# A nanobody against the peptidase domain of CyaB

The surface covered by this nanobody joined a helix, the loop following it, and a neighbouring patch of strands and loops. It belonged to the peptidase C39 domain of CyaB, the cyclolysin secretion and processing ATP-binding protein of Bordetella pertussis.

Target sequence: QCASVPDSGLLCLVMLARYHGLAADPEQLRHEFAEQAFCSETIQLAARRVGLKVRRHRPAPARLPRAPLPAIALDRQGGYFVLARFEPGADQAVLIQRPGQAPARLGQAEFEALWAGELLLC

Starting nanobody: EVQLVESGGGLVQPGGSLTLSCAASGSIFSLYELAWYRQAPGKKRELVAGIYGGGRTEYMDSVKGRFTISRDNAKNSVYLQMNSLRAEDTAVYYCAARWLLSLTDEPDYWGQGTLVTVSS

In silico complex, binder last:
């Protein structure tokens, strides 16, 4: 399923590594894992190569605001995006970053339509 | 869309201290890599100190041990504590921000700069 959206998992891993100040070269990682789609298993293996330990979780919705963020999140199309934080306030906006794009703010309904309910947490 | 505003520059004697502050507008501050750059008259702008979203810091060699970068995500602010100032630290200091994965190594946003003069 994630194989239909190539590179999004790789790019999200690079974004997460960069957030932590760790070196992660997308071309080098693509080469080292050349015949593998960057699905959850490959993301976890590649994360160890750059000094991160990530694990798959499916948190209950009530627990989601307490998850250790930023995290890599699965979208309903089988790709990945970075879930960055939940904003305090009445609109309860959700901050994300899609690979190759500037950070964005989503409303709650928009986020629920996007997110498949799975995270890769550090 | 992010605006960065520096403050805290001024005139100080050699050996003195200053704290620079940079306030950011916008709701996505915690995602940015933040940095201070400086530019002395007639010289190229150079990276002084950087701080990643997760808190890891980096410094140019000539300021290590004298300068400290820090961030306060709740206040959307980044700071540069400058101690043991020297004449060669005289420059315009710029706050800069960069999102997690941009197409270039250059910052995505710049402040207007604040002047630091170290002089007797």
């Amino acid at each position: 399923q994630c194989a239909s959206v190539p590179d999004s998992g790789l790019l999200c891993l690079v974004m997460l590594a960069r957030y932590h100040g760790l070196a992660a070269d997308p071309e080098q990682l693509r080469h080292e894992f050349a015949e593998q789609a960057f699905c959850s298993e490959t993301i976890q293996l590649a994360a160890r190569r750059v000094g991160l330990k990530v694990r798959r979780h499916r948190p209950a919705p009530a627990r989601l605001p307490r998850a250790p963020l930023p995290a890599i999140a699965l979208d309903r199309q089988g790709g990945y995006f970075v879930l960055a934080r939940f904003e305090p306030g009445a609109d309860q906006a959700v901050l994300i970053q899609r690979p190759g794009q500037a950070p964005a703010r989503l409303g709650q309904a928009e986020f629920e339509a996007l997110w498949a309910g799975e995270l890769l947490l550090c | 869309e992010v605006q960065l505003v520096e403050s805290g520059g001024g005139l100080v004697q050699p050996g003195g201290s200053l704290t620079l502050s940079c306030a950011a507008s916008g709701s996505i501050f915690s995602l940015y890599e933040l940095a201070w750059y400086r530019q002395a008259p007639g010289k190229k702008r150079e990276l002084v100190a950087g701080i990643y979203g997760g808190g890891r810091t980096e410094y140019m060699d000539s300021v290590k041990g004298r300068f400290t970068i820090s961030r306060d995500n709740a206040k959307n602010s980044v700071y540069l504590q400058m101690n043991s100032l020297r004449a060669e630290d005289t420059a315009v200091y710029y706050c800069a921000a960069r999102w997690l994965l941009s197409l270039t190594d250059e910052p995505d946003y710049w402040g207007q700069g604040t002047l630091v003069t170290v002089s007797s």

All structures and binding outcomes here were computed predictions, not measurements. Numbering ran sequentially along each chain, without an antibody scheme.

Initially, binder I28 and L31 in CDR1 lay against the patch formed by target A84, L95 and P103, while binder E33 made a salt bridge with target R18. CDR2 met target Y19 and G21 at the helix end. In CDR3, W99 rested on target A102 and P103, and L100 and L101 covered the helix. Each variant was built from and compared with the best design so far, called the reference.

## CDR1 and the flanks of CDR3

With I28A and R98L, the modelled complex seemed more loosely bound. The smaller binder A28 still reached target L95 and P103. Binder L98 removed a positive charge beside target R18, and binder Y52 and L103 settled against that arginine, but the backbone of binder L100 lost its hydrogen bond to it. Relieving an apparent repulsion was not enough in this combination.

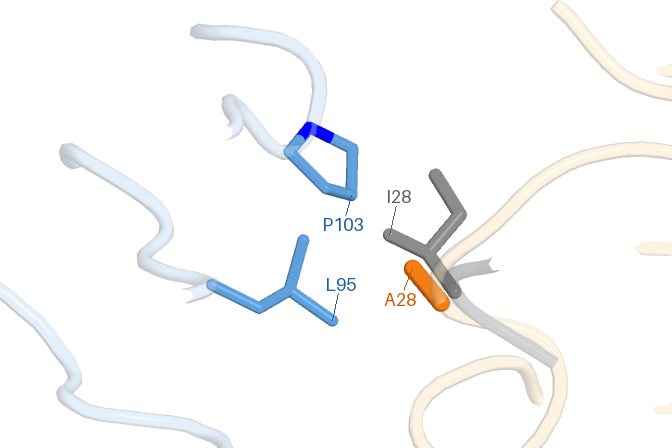
Binder change I28A beside target L95 and P103, with the old side chain gray, the new one orange and target residues blue. These views use one predicted model apiece and draw its polar contacts as dashes; some don't hold up in repeat predictions, and the text doesn't count them.

When I28T, L34M and R98E were engineered in, the target was predicted to find the binder an essentially unchanged partner. The binder moved, placing T28 against target P103, A104 and R105, while its M34 and E98 made no lasting contact. CDR1 gained hydrogen bonds to target E87 and R105 as CDR2 lost backbone bonds to target Y19, so gains and losses may have cancelled.

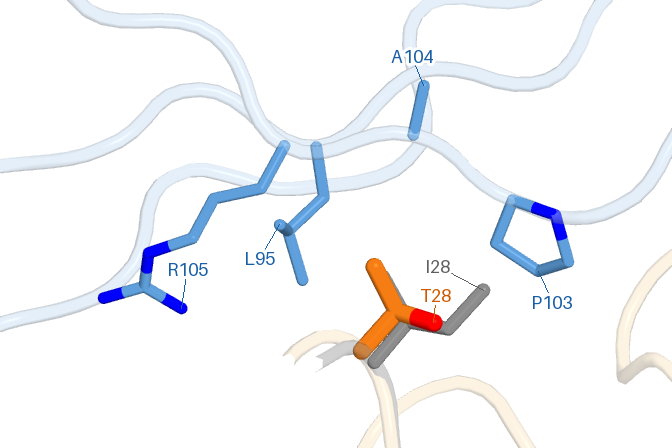
I28T with target L95, P103, A104 and R105, the old binder laid onto the new pose.

The S30G variant was predicted to bind about as strongly as the reference. Serine and glycine alike only grazed target Y19 and R85, suggesting that the hydroxyl contributed little. Elsewhere, binder W99 gained contact with target G100, and binder G53 lost a backbone hydrogen bond to target Y19.

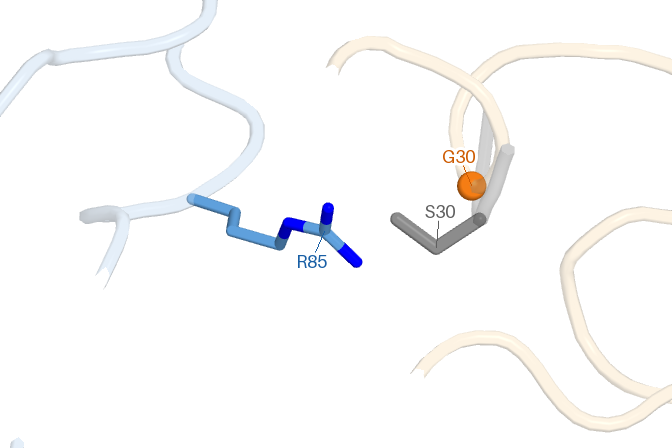
S30G beside target R85.

With T104S and P107Y installed, the design was expected to prove a roughly equivalent binder. Binder S104 brushed target R18, and position 107 stayed off the target. In an adjusted pose, binder L101 reached target V82 and Q97 and binder S30 bonded to target R85, while binder L31 left target A84 and binder L100 lost its bond to R18.

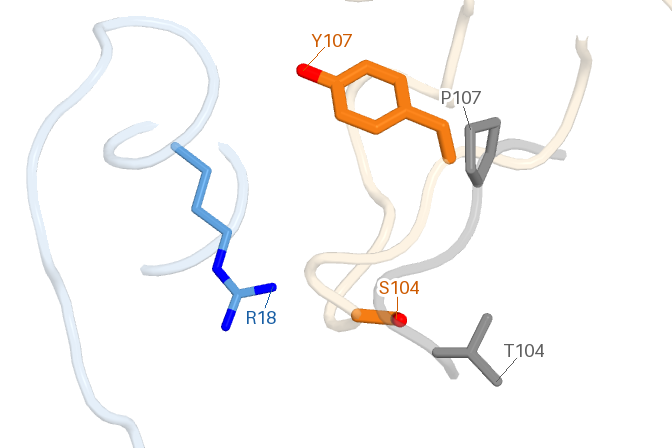
T104S and P107Y, shown with target R18.

With S30E and R98E, the predicted complex seemed more loosely bound. Binder E30 lay against target R85 but also near target E87, where two negative charges may have repelled each other. Binder E98 formed no salt bridge with target R18. As the binder moved, CDR2 lost a contact with target G21 and a backbone bond to target Y19.

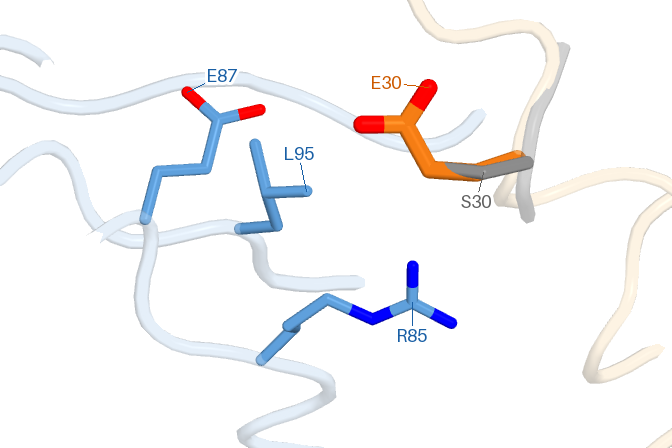
S30E with target R85, E87 and L95, the old binder laid onto the new pose.

## The helix end at target Y19

Given G53W, G54K and L100N, the binder became a looser partner in the prediction, and it adopted a different pose. Both glycines had hydrogen-bonded to the backbone of target Y19. Now binder W53 merely leaned on that residue, and K54 made no stable contact. Binder N100 kept contact with Y19 but lost target M15 and the bond to target R18. Added bulk in the turn or loss of the hydrophobic leucine could have been responsible.

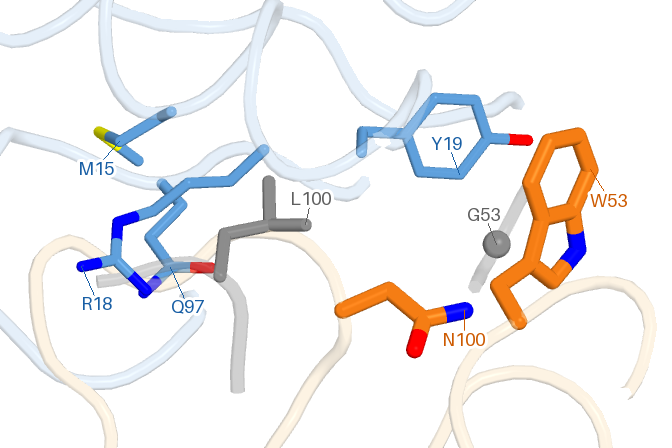
L100N and G53W among target M15, R18, Y19 and Q97.

## Binder positions 28 and 33

The I28A and T104S variant was predicted to bind more strongly, and it replaced the starting design as the reference. Binder A28 gave up target P103 and only skimmed target L95, while S104 had no regular partner. Binder Y52 gained contact with target R18 as binder L100 lost its bond there. These contacts did not explain the gain, and each change had appeared earlier in a pairing that brought none.

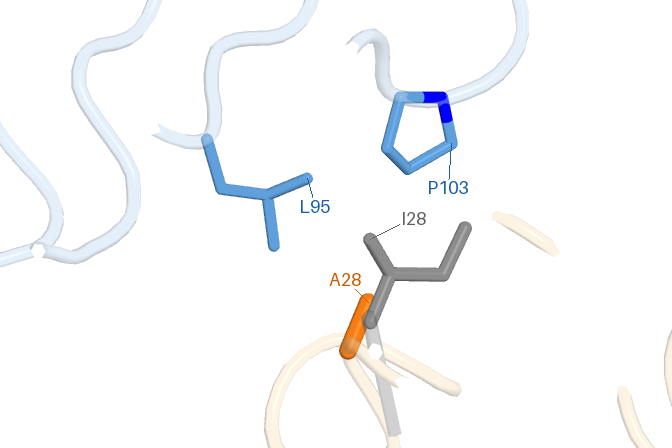
I28A beside target L95 and P103.

With A28T and E33R installed, the design was expected to prove an inferior binder. Binder T28 made only glancing contacts, and R33 lost the salt bridge to target R18. The repositioned binder reached target H20 and L22, but its L31 left target A84 and its G54 lost the backbone bond to target Y19.

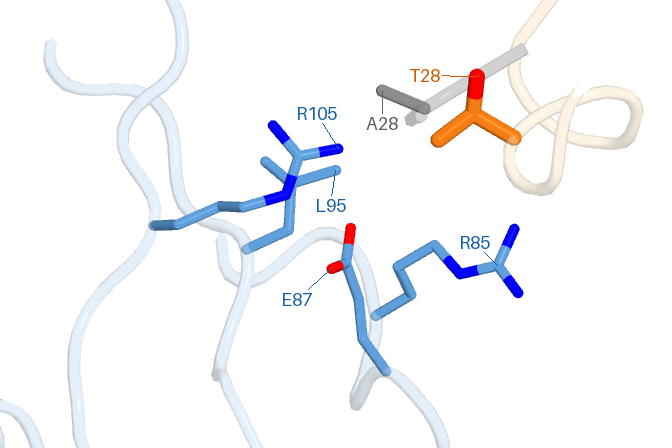
A28T with target R85, E87, L95 and R105.

With E33K, L34M and E58N, the modelled complex seemed far more tightly bound, and all three changes were carried forward. None of the new residues held a contact with the target, and the salt bridge from position 33 was again gone. The binder resettled, bringing L31 onto target P70, Y52 onto target H20, and W99 into a hydrogen bond with target Q97, while shedding some helix contacts. The benefit was presumably indirect and could not be assigned to one change, but the original salt bridge was evidently dispensable.

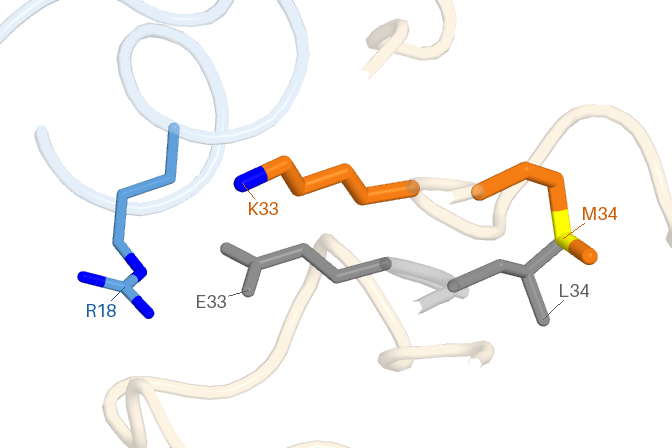
E33K and L34M, shown with target R18.

## CDR2 and CDR3 along the helix

When G54A and P107Y were engineered in, the target was predicted to find the binder a tighter partner, and this became the reference. Binder G54 had only grazed target Y19 and H20. Alanine nestled against both and made a backbone hydrogen bond with Y19, so its small methyl group appeared to suit the helix end. Binder L101 traded a hydrogen bond with target Q97 for packing. Binder Y107 stayed clear of the target, although an indirect contribution remained possible.

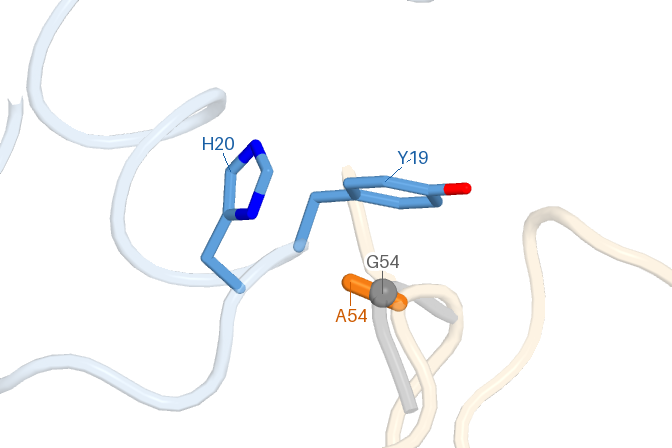
G54A beside target Y19 and H20.

The G53F and L103E variant was predicted to bind far less strongly. It could not be placed reliably on the target, so its contacts were unknown. In the reference, binder G53 had sat near target Y19, and binder L103 against target V14. A ring might have crowded the turn, and a carboxylate would have been a poor match for a hydrophobic valine.

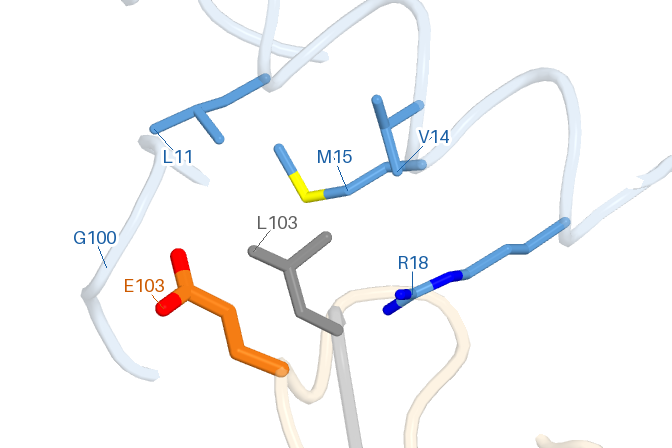
L103E with target L11, V14, M15, R18 and G100.

With A54G, R98E and S104T installed, the design was expected to prove an inferior binder. Binder E98 did form a salt bridge with target R18, but binder D105 lost its own, and T104 lacked the backbone bond that serine had made there. Binder G54 kept its hydrogen bond to target Y19 without alanine's packing. The added acid thus seemed to replace one charge pair with another.

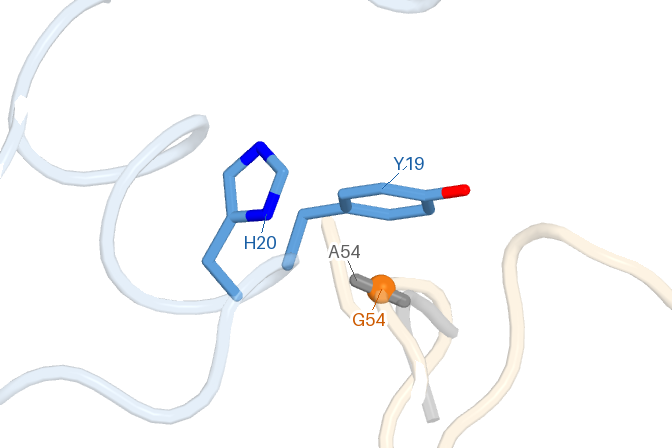
A54G beside target Y19 and H20.

## The patch around target Q97 and P103

With A28Y, W99T and S104Q, the computed complex seemed far more loosely bound. Binder Y28 spread across target L95, P103 and A104 and bonded to the backbone of target R105. However, binder T99 lost tryptophan's hydrogen bond to target Q97 and its contact with P103, and binder Q104 lost the backbone bond to target R18. Tryptophan's broad ring and hydrogen-bond donor were plausibly hard to replace, though no change was isolated.

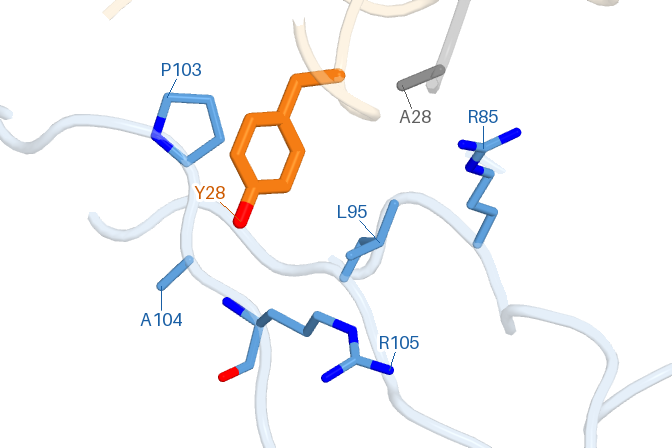
A28Y with target R85, L95, P103, A104 and R105.

## The stretch from target R18 to G21

Given Y52F and S102G, the binder remained a largely unchanged partner in the prediction, and neither change was kept. Binder F52 still covered target G21 and added target H20, suggesting that the ring mattered more than the hydroxyl. Binder G102 preserved the bond to target R18, which came from the backbone and needed no serine side chain.

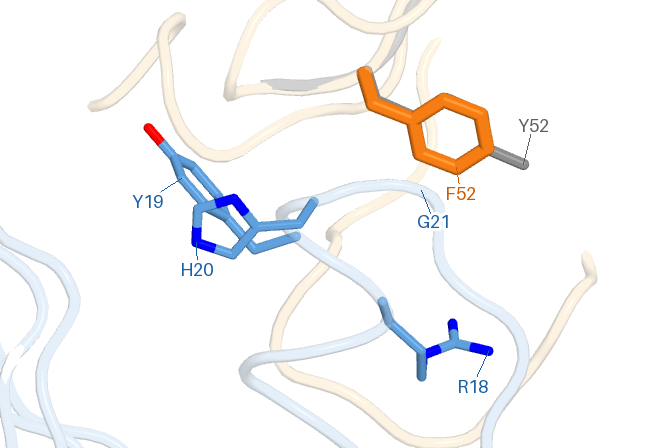
Y52F with target R18, Y19, H20 and G21.

The G53V and R56L variant was predicted to bind far less strongly. Binder R56 had donated a hydrogen bond to the backbone of target H20, which leucine's side chain could not do. Binder V53 touched target Y19, but neighbouring A54 lost its backbone bond there, and binder L31 left target P70 and A84. Every replacement of G53 had now accompanied a loss, consistent with a turn that needed glycine, although each came with other changes.

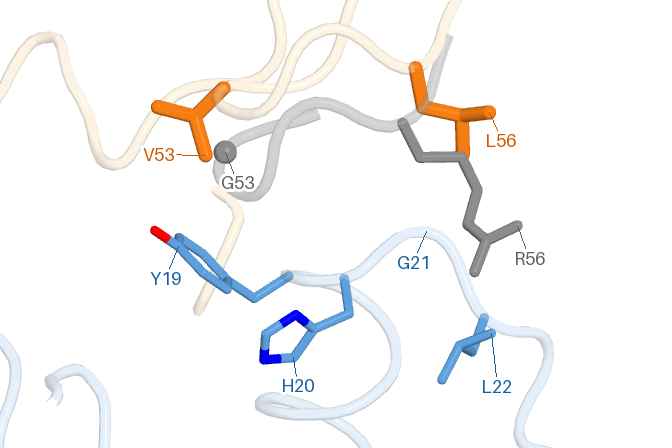
R56L and G53V with target Y19, H20, G21 and L22.

With Y52F and A54G installed, the design was expected to prove a roughly equivalent binder, and the reference stood. Binder G54 kept the backbone bond to target Y19 but lost alanine's packing on target Y19 and H20, and binder L31 left target A84. Binder F52 again covered both target H20 and G21, which may have compensated. Alanine at 54 therefore seemed dispensable, at least beside phenylalanine.

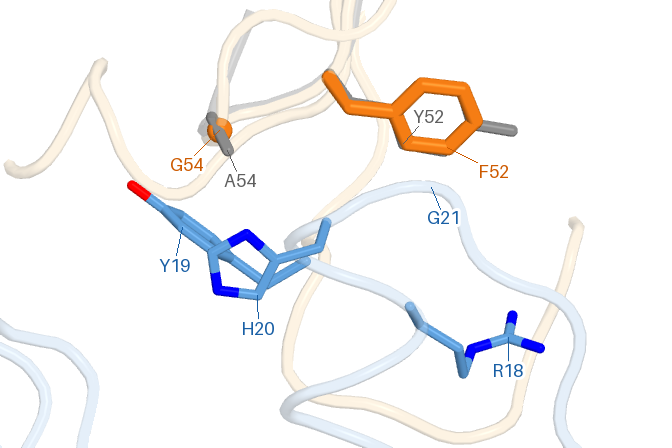
Y52F and A54G with target R18, Y19, H20 and G21.

With R98L alone, the modelled complex seemed slightly more tightly bound, and this variant became the reference. Leucine scarcely reached target R18, but it removed the nearby positive charge, and the backbones of binder W99 and L100 gained hydrogen bonds to that arginine. Reduced repulsion may have let CDR3 close around it. The same change had accompanied a loss when paired with I28A in the starting design, so its benefit apparently depended on context.

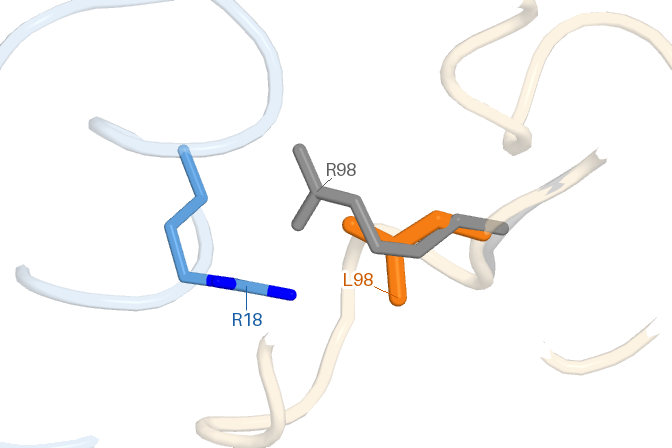
R98L beside target R18.

## The hydrophobic surface between helix and strands

When R56V, L101I and S104E were engineered in, the target was predicted to find the binder a far looser partner. Binder V56 lost the hydrogen bond to target H20. Binder L101 had spanned target M15, V82, A84 and Q97, whereas isoleucine, branched closer to the backbone, kept only Q97 of these and picked up target Y19. Binder E104 retained the backbone bond to target R18. The lost arginine and the altered hydrophobic fit were both plausible causes.

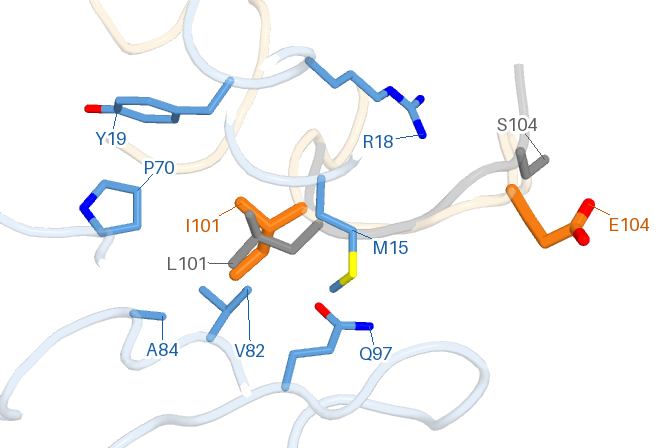
L101I and S104E with target M15, R18, Y19, P70, V82, A84 and Q97.

## What the target wanted from a binder

The best design overall was the reference that emerged from the lone R98L change. It carried I28A, E33K, L34M, G54A, E58N, R98L, T104S and P107Y, and was predicted to bind far better than the start, with a confidently modelled interface.

Final nanobody: EVQLVESGGGLVQPGGSLTLSCAASGSAFSLYKMAWYRQAPGKKRELVAGIYGAGRTNYMDSVKGRFTISRDNAKNSVYLQMNSLRAEDTAVYYCAALWLLSLSDEYDYWGQGTLVTVSS

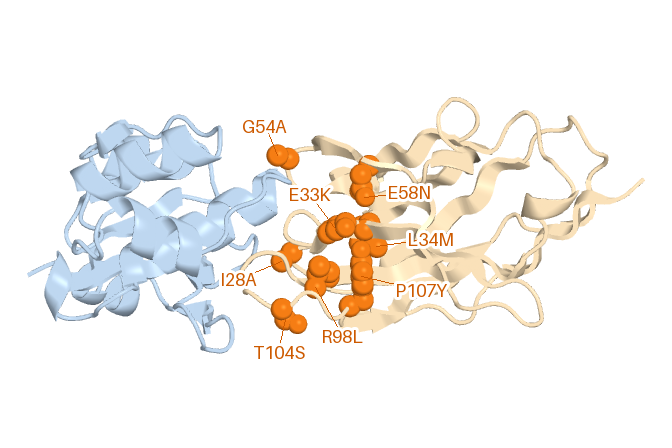
The whole final complex, with the target pale blue, the binder pale orange and side chains that differ from the start as orange spheres.

The predictions favored a CDR3 that surrounded target R18 with backbone hydrogen bonds from binder W99, L100, S102 and S104, plus a salt bridge from D105. In that setting, neutral leucine at binder position 98 was slightly preferred to arginine, and no variant with glutamate there improved.

They also favored hydrophobic cover across the helix and strands. Binder L100 lay on target Y19, L101 spanned target M15, V82 and A84, L103 met target V14, and L31 reached target P70 and A84. Binder W99 supplied both a ring against target P103 and a hydrogen bond to target Q97. At the helix end, the favored CDR2 had an aromatic ring at 52, glycine at 53, a small residue at 54, and arginine at 56 to bond with the target backbone.

The predictions argued against bulk at binder position 53, aliphatic replacements for R56, a small residue at 99, isoleucine at 101, polar or charged residues at 100 and 103, and an acid at 30 near target E87. Each of these cautions was inferred from variants that carried several changes together.